User: The target is a polymerase beta nucleotidyltransferase domain-containing protein from the Parcubacteria group, possibly just one domain of it.

Target sequence: MPQKLSSQVIKTQLATVLAKHPSVVVAYIFGSYASGGVGPLSDLDLAVYLDYNQVPEQKARQEMIADIRDELVRALKIGENLDLICLNDATPFLLHEIVYKGKIIYNVDDGVRAHFEAQAMGKWLDWKWYDDQFNQAILENINRPILDICQIKQLFSN

Starting minibinder, 65 residues: MRRIVRLDQEFFEKYQRAKRIFLEALENEESMGEEEKREAKERLKEAHNEANQTFRELKEAMASR

What is the site like?

Expert: The binder's two helices lie across a long surface. It runs from the target's acidic Asp45 and Asp83, past Thr91, Phe93 and Leu94, to a largely hydrophobic stretch including Trp127, Phe134 and Ile138. All structures and outcomes here come from computing and evaluating modelled interfaces, not from measurement.

User: Taking the starting design as the parent, what does E29Y do? The binder's Glu29, in the first helix, only grazes the target's Ile149.

Expert: Predicted binding is sharply reduced, and the mutant cannot be placed reliably. Losing such a faint contact hardly explains that, though the ring's bulk or the missing charge may matter.

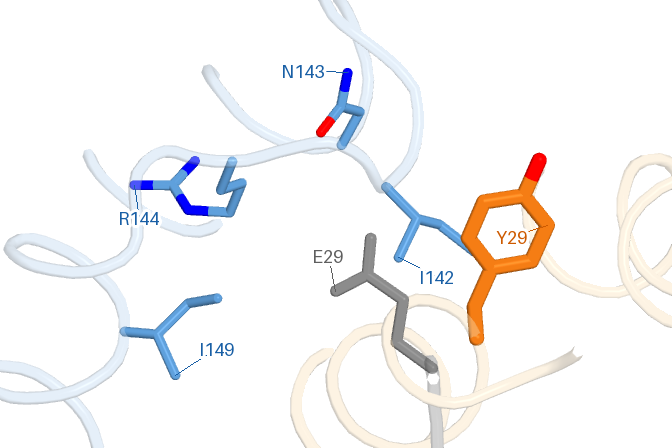
E29Y laid onto the parent's pose near target Ile142 and Ile149, with the old side chain gray, the new one orange and target residues blue. Each close-up shows one of several predicted models, with close polar atoms joined by dashes; the text follows the consensus of the predictions, so the two can differ.

User: What about H48S? In the binder's second helix, His48 hydrogen-bonds to the target's Asn135 and rests against Ile138.

Expert: This mutant comes out behind in the prediction, with an uncertain pose. Serine is probably too short to provide both the hydrogen bond and the packing.

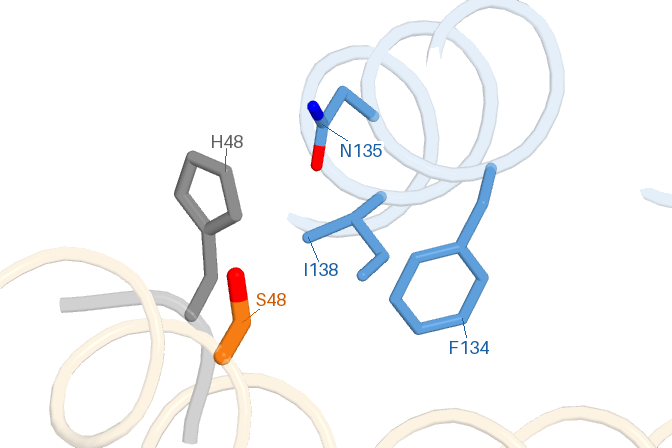
H48S beside target Phe134, Asn135 and Ile138.

User: The binder's Asp8, in the first helix, hydrogen-bonds to the side chain and backbone of the target's Thr91 and touches Leu94. How does D8E fare?

Expert: It is predicted to be very harmful, and no dependable pose emerges. The charge is the same, so the extra carbon probably pushes the carboxylate out of its hydrogen-bonding position.

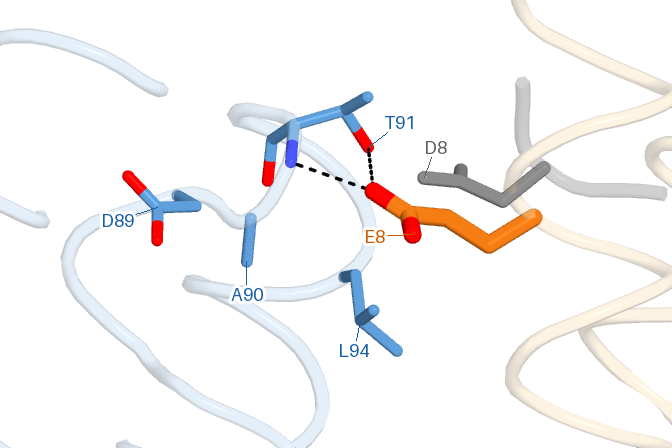
D8E near target Ala90, Thr91 and Leu94.

User: And D8R/R65S? Besides Asp8, that changes the binder's terminal Arg65, which forms salt bridges with the target's Asp43, Asp45 and Asp83 and a backbone hydrogen bond with Ser32.

Expert: The model scores it far below the parent and cannot settle its position. Both the Thr91 bonds and the salt bridges are plausibly lost, but the two effects cannot be separated.

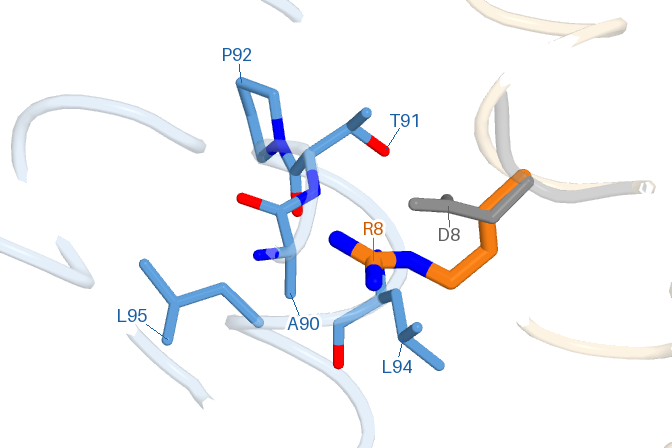
D8R laid onto the parent's pose near target Thr91, Pro92 and Leu94.

User: D8I/F22L pairs a nonpolar residue opposite the target's Thr91 with a change at the binder's Phe22, which lies against target Phe134, Ala137 and Ile152. What happens?

Expert: By the model, it is much less likely to bind, and its placement is unclear. Isoleucine's side chain cannot hydrogen-bond, which fits a need for aspartate here, although the smaller Leu22 could contribute.

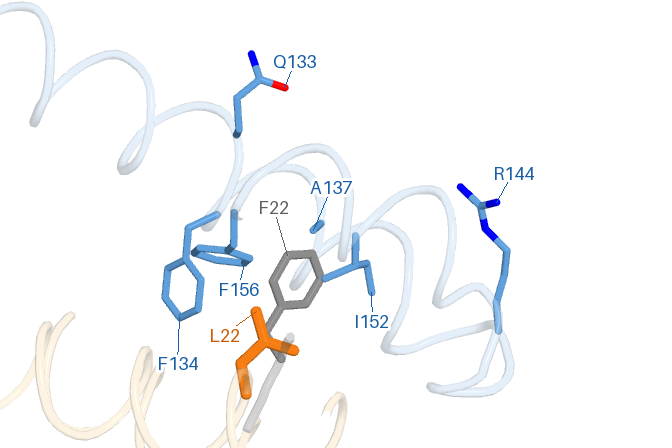
F22L near target Phe134, Ala137 and Ile152.

User: What about K19V/E29Y? The binder's Lys19 touches the target's Tyr130, and Glu29 has its faint contact with Ile149.

Expert: Predicted binding drops steeply, again without a trustworthy pose. E29Y does that alone, so this says little about the valine.

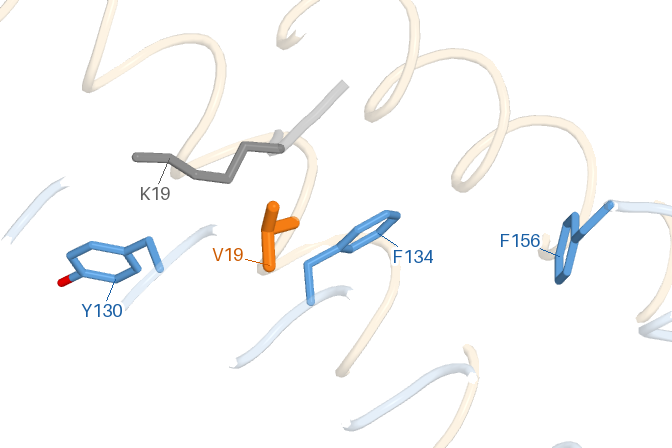
K19V near target Tyr130, Phe134 and Phe156.

User: I4Y/K41A changes both binder helices. Ile4 sits against the target's Leu94, and Lys41 against Asn141. What is the result?

Expert: Predicted binding is essentially unchanged, so the parent stays. Tyr4 keeps Leu94, reaches the target's Phe30 and hydrogen-bonds to Asp83, while Ala41 meets the target's Leu147. The binder's Met1 and Leu23 lose packing, so gains and losses may cancel.

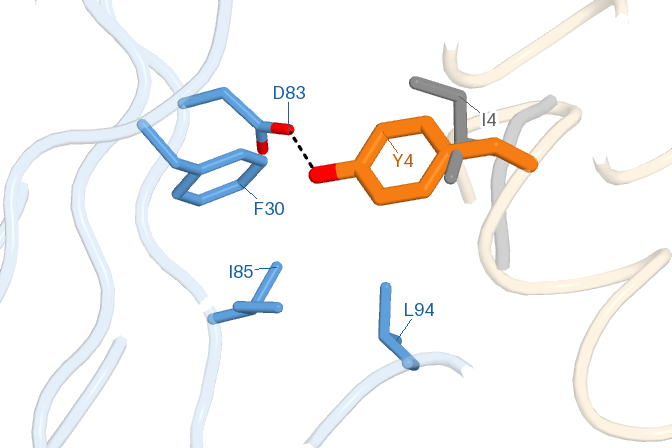
I4Y among target Phe30, Asp83, Ile85 and Leu94.

User: And F12P/F22N? The binder's Phe12 covers the target's Thr91 and Pro92, while Phe22 meets Phe134, Ala137 and Ile152.

Expert: The pair is predicted to be harmless, and the parent is retained. Pro12 still touches Thr91, and Asn22 trades its packing for a hydrogen bond to the target's Asn141. Losing two rings and putting proline in a helix would usually be costly, and the contacts don't explain this tolerance.

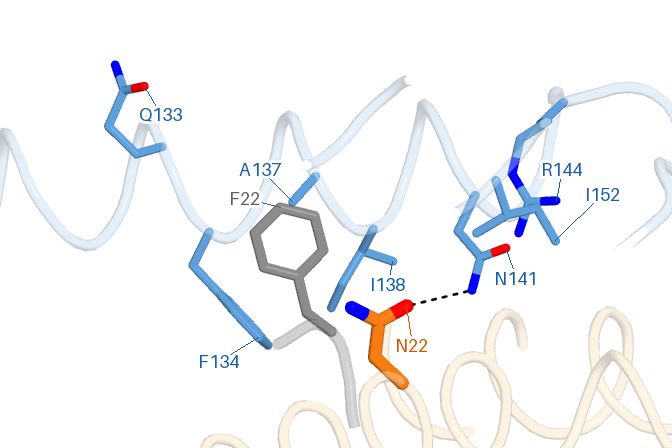
F22N near target Phe134, Ala137 and Asn141.

User: What does R20D/A25Y do? Neither Arg20 nor Ala25, both in the binder's first helix, has lasting contact with the target.

Expert: It comes out ahead in the prediction and becomes the parent. Asp20 still has no regular partner, and Tyr25 just brushes the target's Asn141. The added ring or the altered charge might help, but neither replacement can be credited alone.

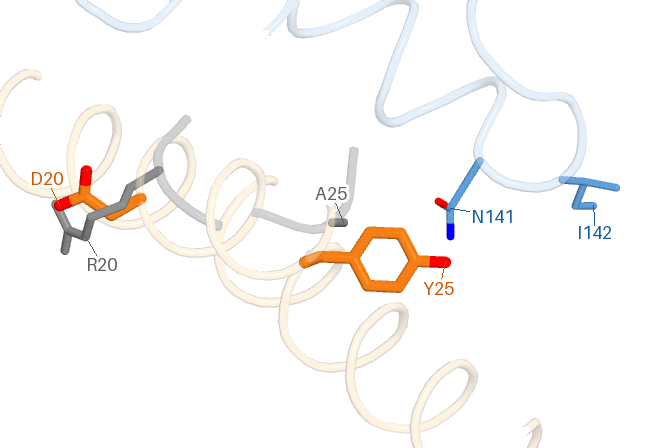
A25Y and R20D, shown with target Asn141 and Ile142.

User: The binder's Leu26 nestles against the target's Ile149 and Ile152. How does L26W compare?

Expert: It scores level with the parent in the prediction and is not kept. Tryptophan moves to the target's loop from Ile142 to Pro145, hydrogen-bonding to the backbone of Asn143. It seems to exchange one patch for another of similar value.

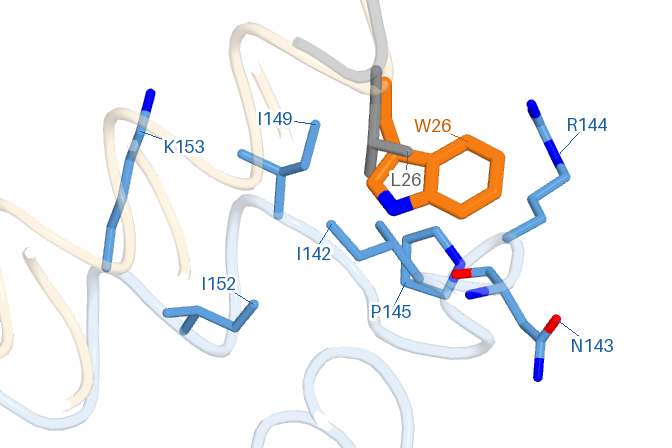
L26W near target Ile142, Asn143, Pro145 and Ile149.

User: What about R2S? Arg2, in the binder's opening loop, makes no consistent target contact.

Expert: Predicted binding is improved, and this mutant is the new parent. Ser2 settles against the target's Asp83 as the binder's Met1 leaves it. The binder's Ile4, Tyr15 and His48 also gain contacts, with target Ile85, Tyr130 and Phe134 respectively. A small residue may let this end sit more snugly.

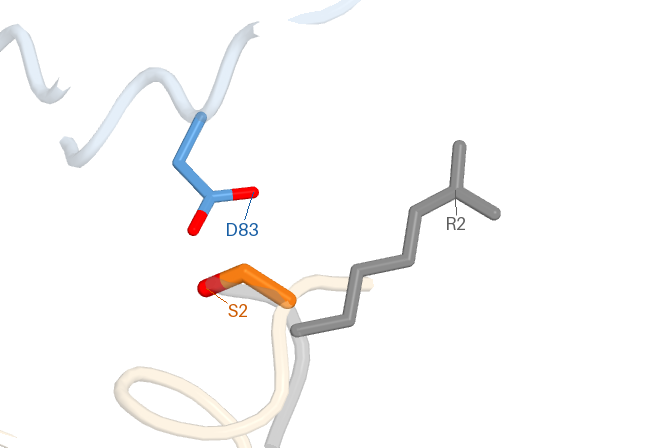
R2S beside target Asp83.

User: In this parent, the binder's Lys41 still leans on the target's Asn141. What happens with K41F?

Expert: The replacement is predicted to be very harmful. Phe41 lies against the target's Ile142 instead, and the whole binder shifts. A rigid ring may fit poorly beside this partly polar loop.

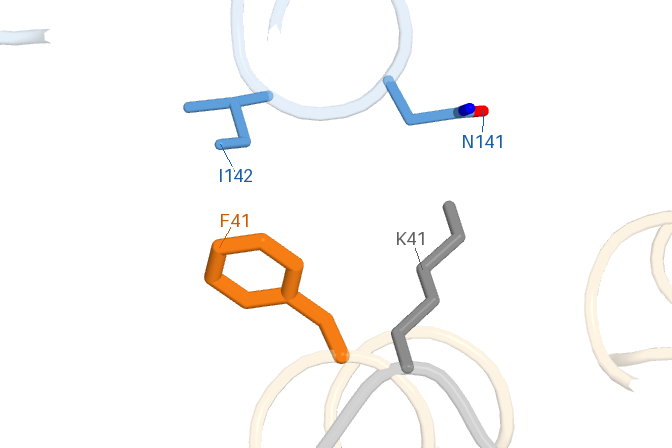
K41F near target Asn141 and Ile142.

User: And K41L, at that same contact with the target's Asn141?

Expert: It also falls far behind in the prediction. Leu41 hardly reaches Asn141, and the binder's Ser2 and Lys19 lose packing. Since alanine is tolerated in the earlier double mutant, hydrophobic bulk is a likelier problem than lost charge alone.

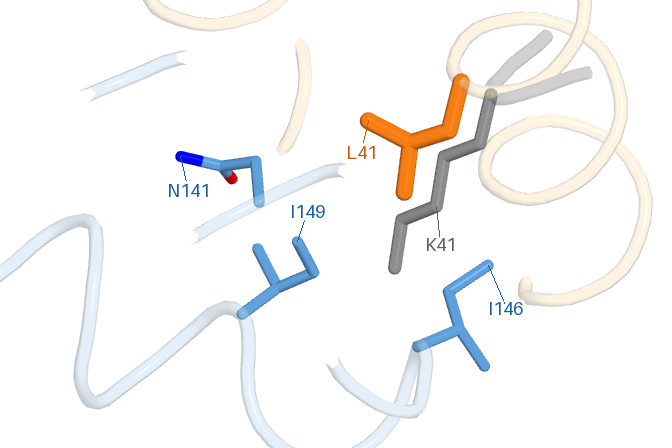
K41L with target Asn141, Ile146 and Ile149.

User: What does K19V do by itself? The binder's Lys19 now rests on the target's Phe156 and hydrogen-bonds to its backbone.

Expert: Predicted binding is greatly improved, and the mutant takes over as parent. Val19 fits against the target's Ile152 and Lys153. The binder's Phe11 gains target Thr91 and Phe156, and its Tyr15 gains Ile152, though some other contacts lapse. A compact nonpolar side chain probably lets this target helix come closer, and it removes a positive charge near Lys153. Its earlier pairing with E29Y, on a different parent, gives no sign of this benefit.

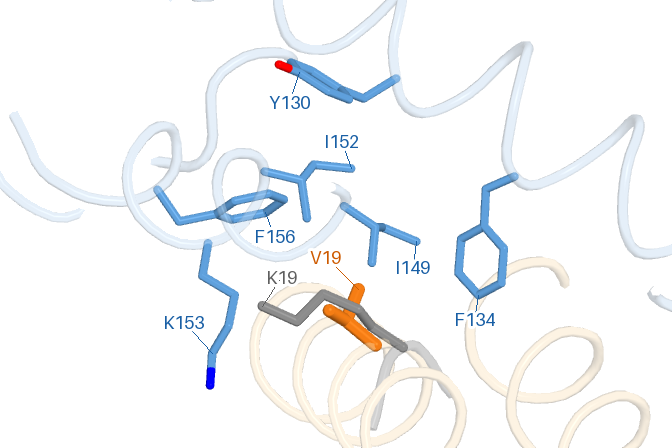
K19V near target Ile152, Lys153 and Phe156.

User: What about Q9N/F22Y? The binder's Gln9 skims the target's Gln62, and Phe22 is now surrounded by target Phe134, Ala137, Ile142, Ile146 and Ile149.

Expert: Predicted binding is about the same, and the parent stands. The shorter Asn9 has no lasting contact. Tyr22 keeps the packing except for Ala137, and hydrogen-bonds to the target's backbone at Arg144 and Ile146.

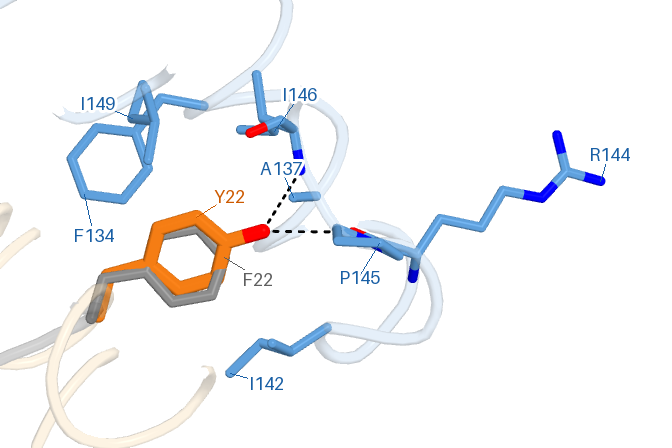
F22Y among target Phe134, Ile142, Arg144 and Ile146.

User: And F22Y alone, in that same hydrophobic pocket?

Expert: It too is predicted to be harmless, and is not adopted. The same hydrogen bonds form, and in both mutants the binder's Phe11 loses the target's Phe156. The bonds may only repay the cost of burying a hydroxyl. The matching outcomes suggest Q9N matters little.

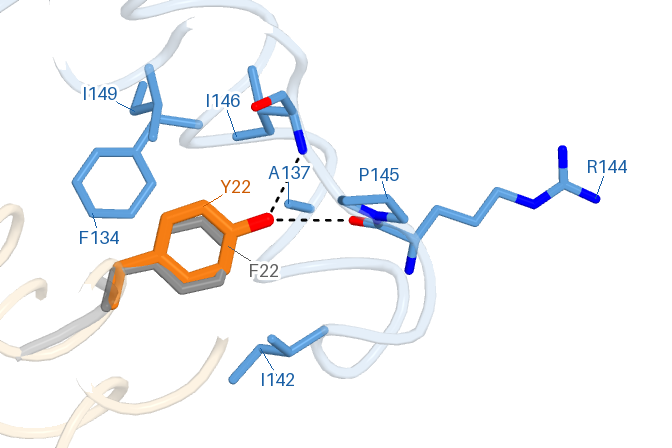
F22Y near target Arg144, Ile146 and Ile149.

User: In this parent, the binder's Leu26 no longer has a regular target partner. How does L26N fare?

Expert: The prediction puts it even with the parent, which stays. Asn26 lightly touches the target's Ile146, and the binder's Lys45 picks up Ile142. Position 26 now appears peripheral enough to accept a polar residue.

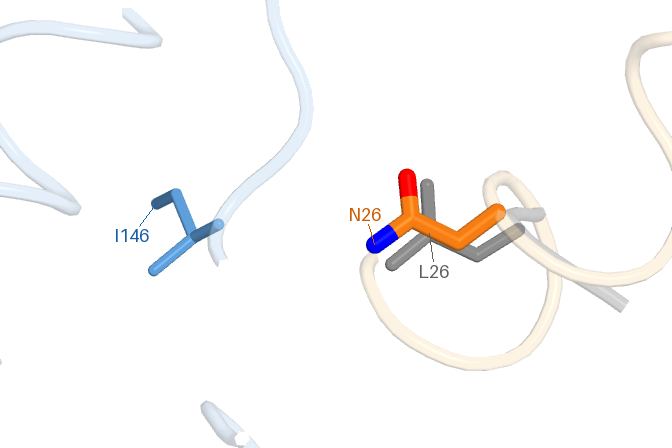
L26N beside target Ile146.

User: What about V5K? Val5, early in the binder's first helix, sits against the target's Ile85.

Expert: Predicted binding is effectively unchanged, and the valine stays. Lys5 makes no persistent contact, which suggests that the packing on Ile85 contributes little.

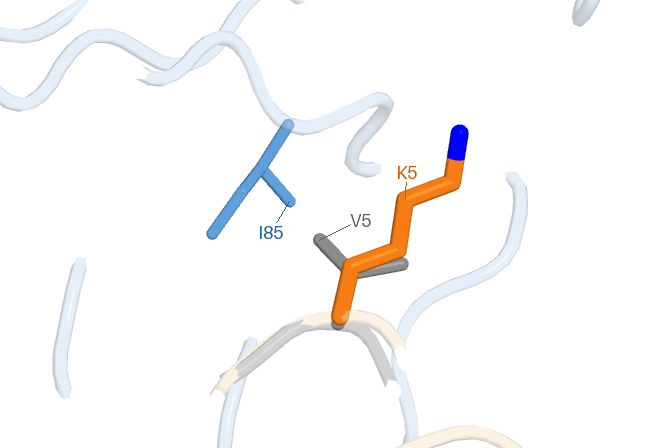
V5K beside target Ile85.

User: Which design is best overall?

Expert: The one carrying R2S/K19V/R20D/A25Y. It is much more likely to bind than the start, by the model, and its interface is confidently predicted. In this complex, the binder's Asp20 forms a salt bridge with the target's Lys153, and Tyr25 lies against the target's Ile142.

Final sequence: MSRIVRLDQEFFEKYQRAVDIFLEYLENEESMGEEEKREAKERLKEAHNEANQTFRELKEAMASR

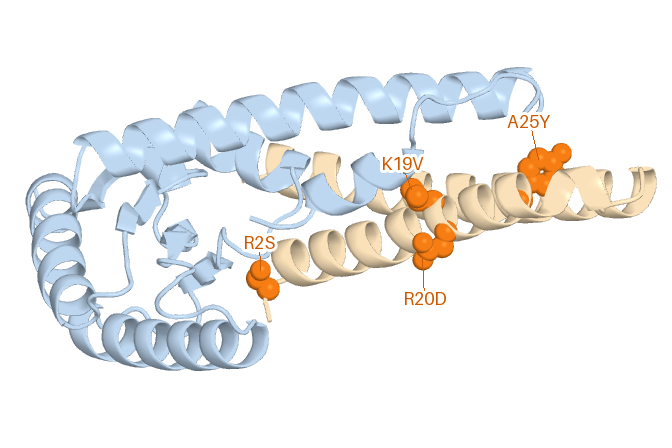
The whole final complex, with the target pale blue, the binder pale orange and the side chains that differ from the start as orange spheres.

User: So what does this target want from a binder?

Expert: The predictions favor precisely placed polar groups along a broad hydrophobic face. On the binder, that means Asp8 bonding to the target's Thr91, His48 reaching Asn135 and Ile138, and a compact nonpolar residue at 19 against Ile152. They also favor serine at 2, and Asp20 with Tyr25 as a pair.

The binder's Phe11, Tyr15 and Phe55 cover the target's Trp127, with Phe55 also meeting Phe93, and Arg65 pairs with the target's Asp45 and Asp83, though none is varied alone. Binder position 22 takes either phenylalanine or tyrosine, and positions 5 and 26 are forgiving.

The predictions argue against replacing the binder's Asp8, even with glutamate, shortening His48 to serine, putting tyrosine at 29, or placing bulky hydrophobic residues at 41, where lysine hydrogen-bonds to the target's loop at Asn141 and Asn143.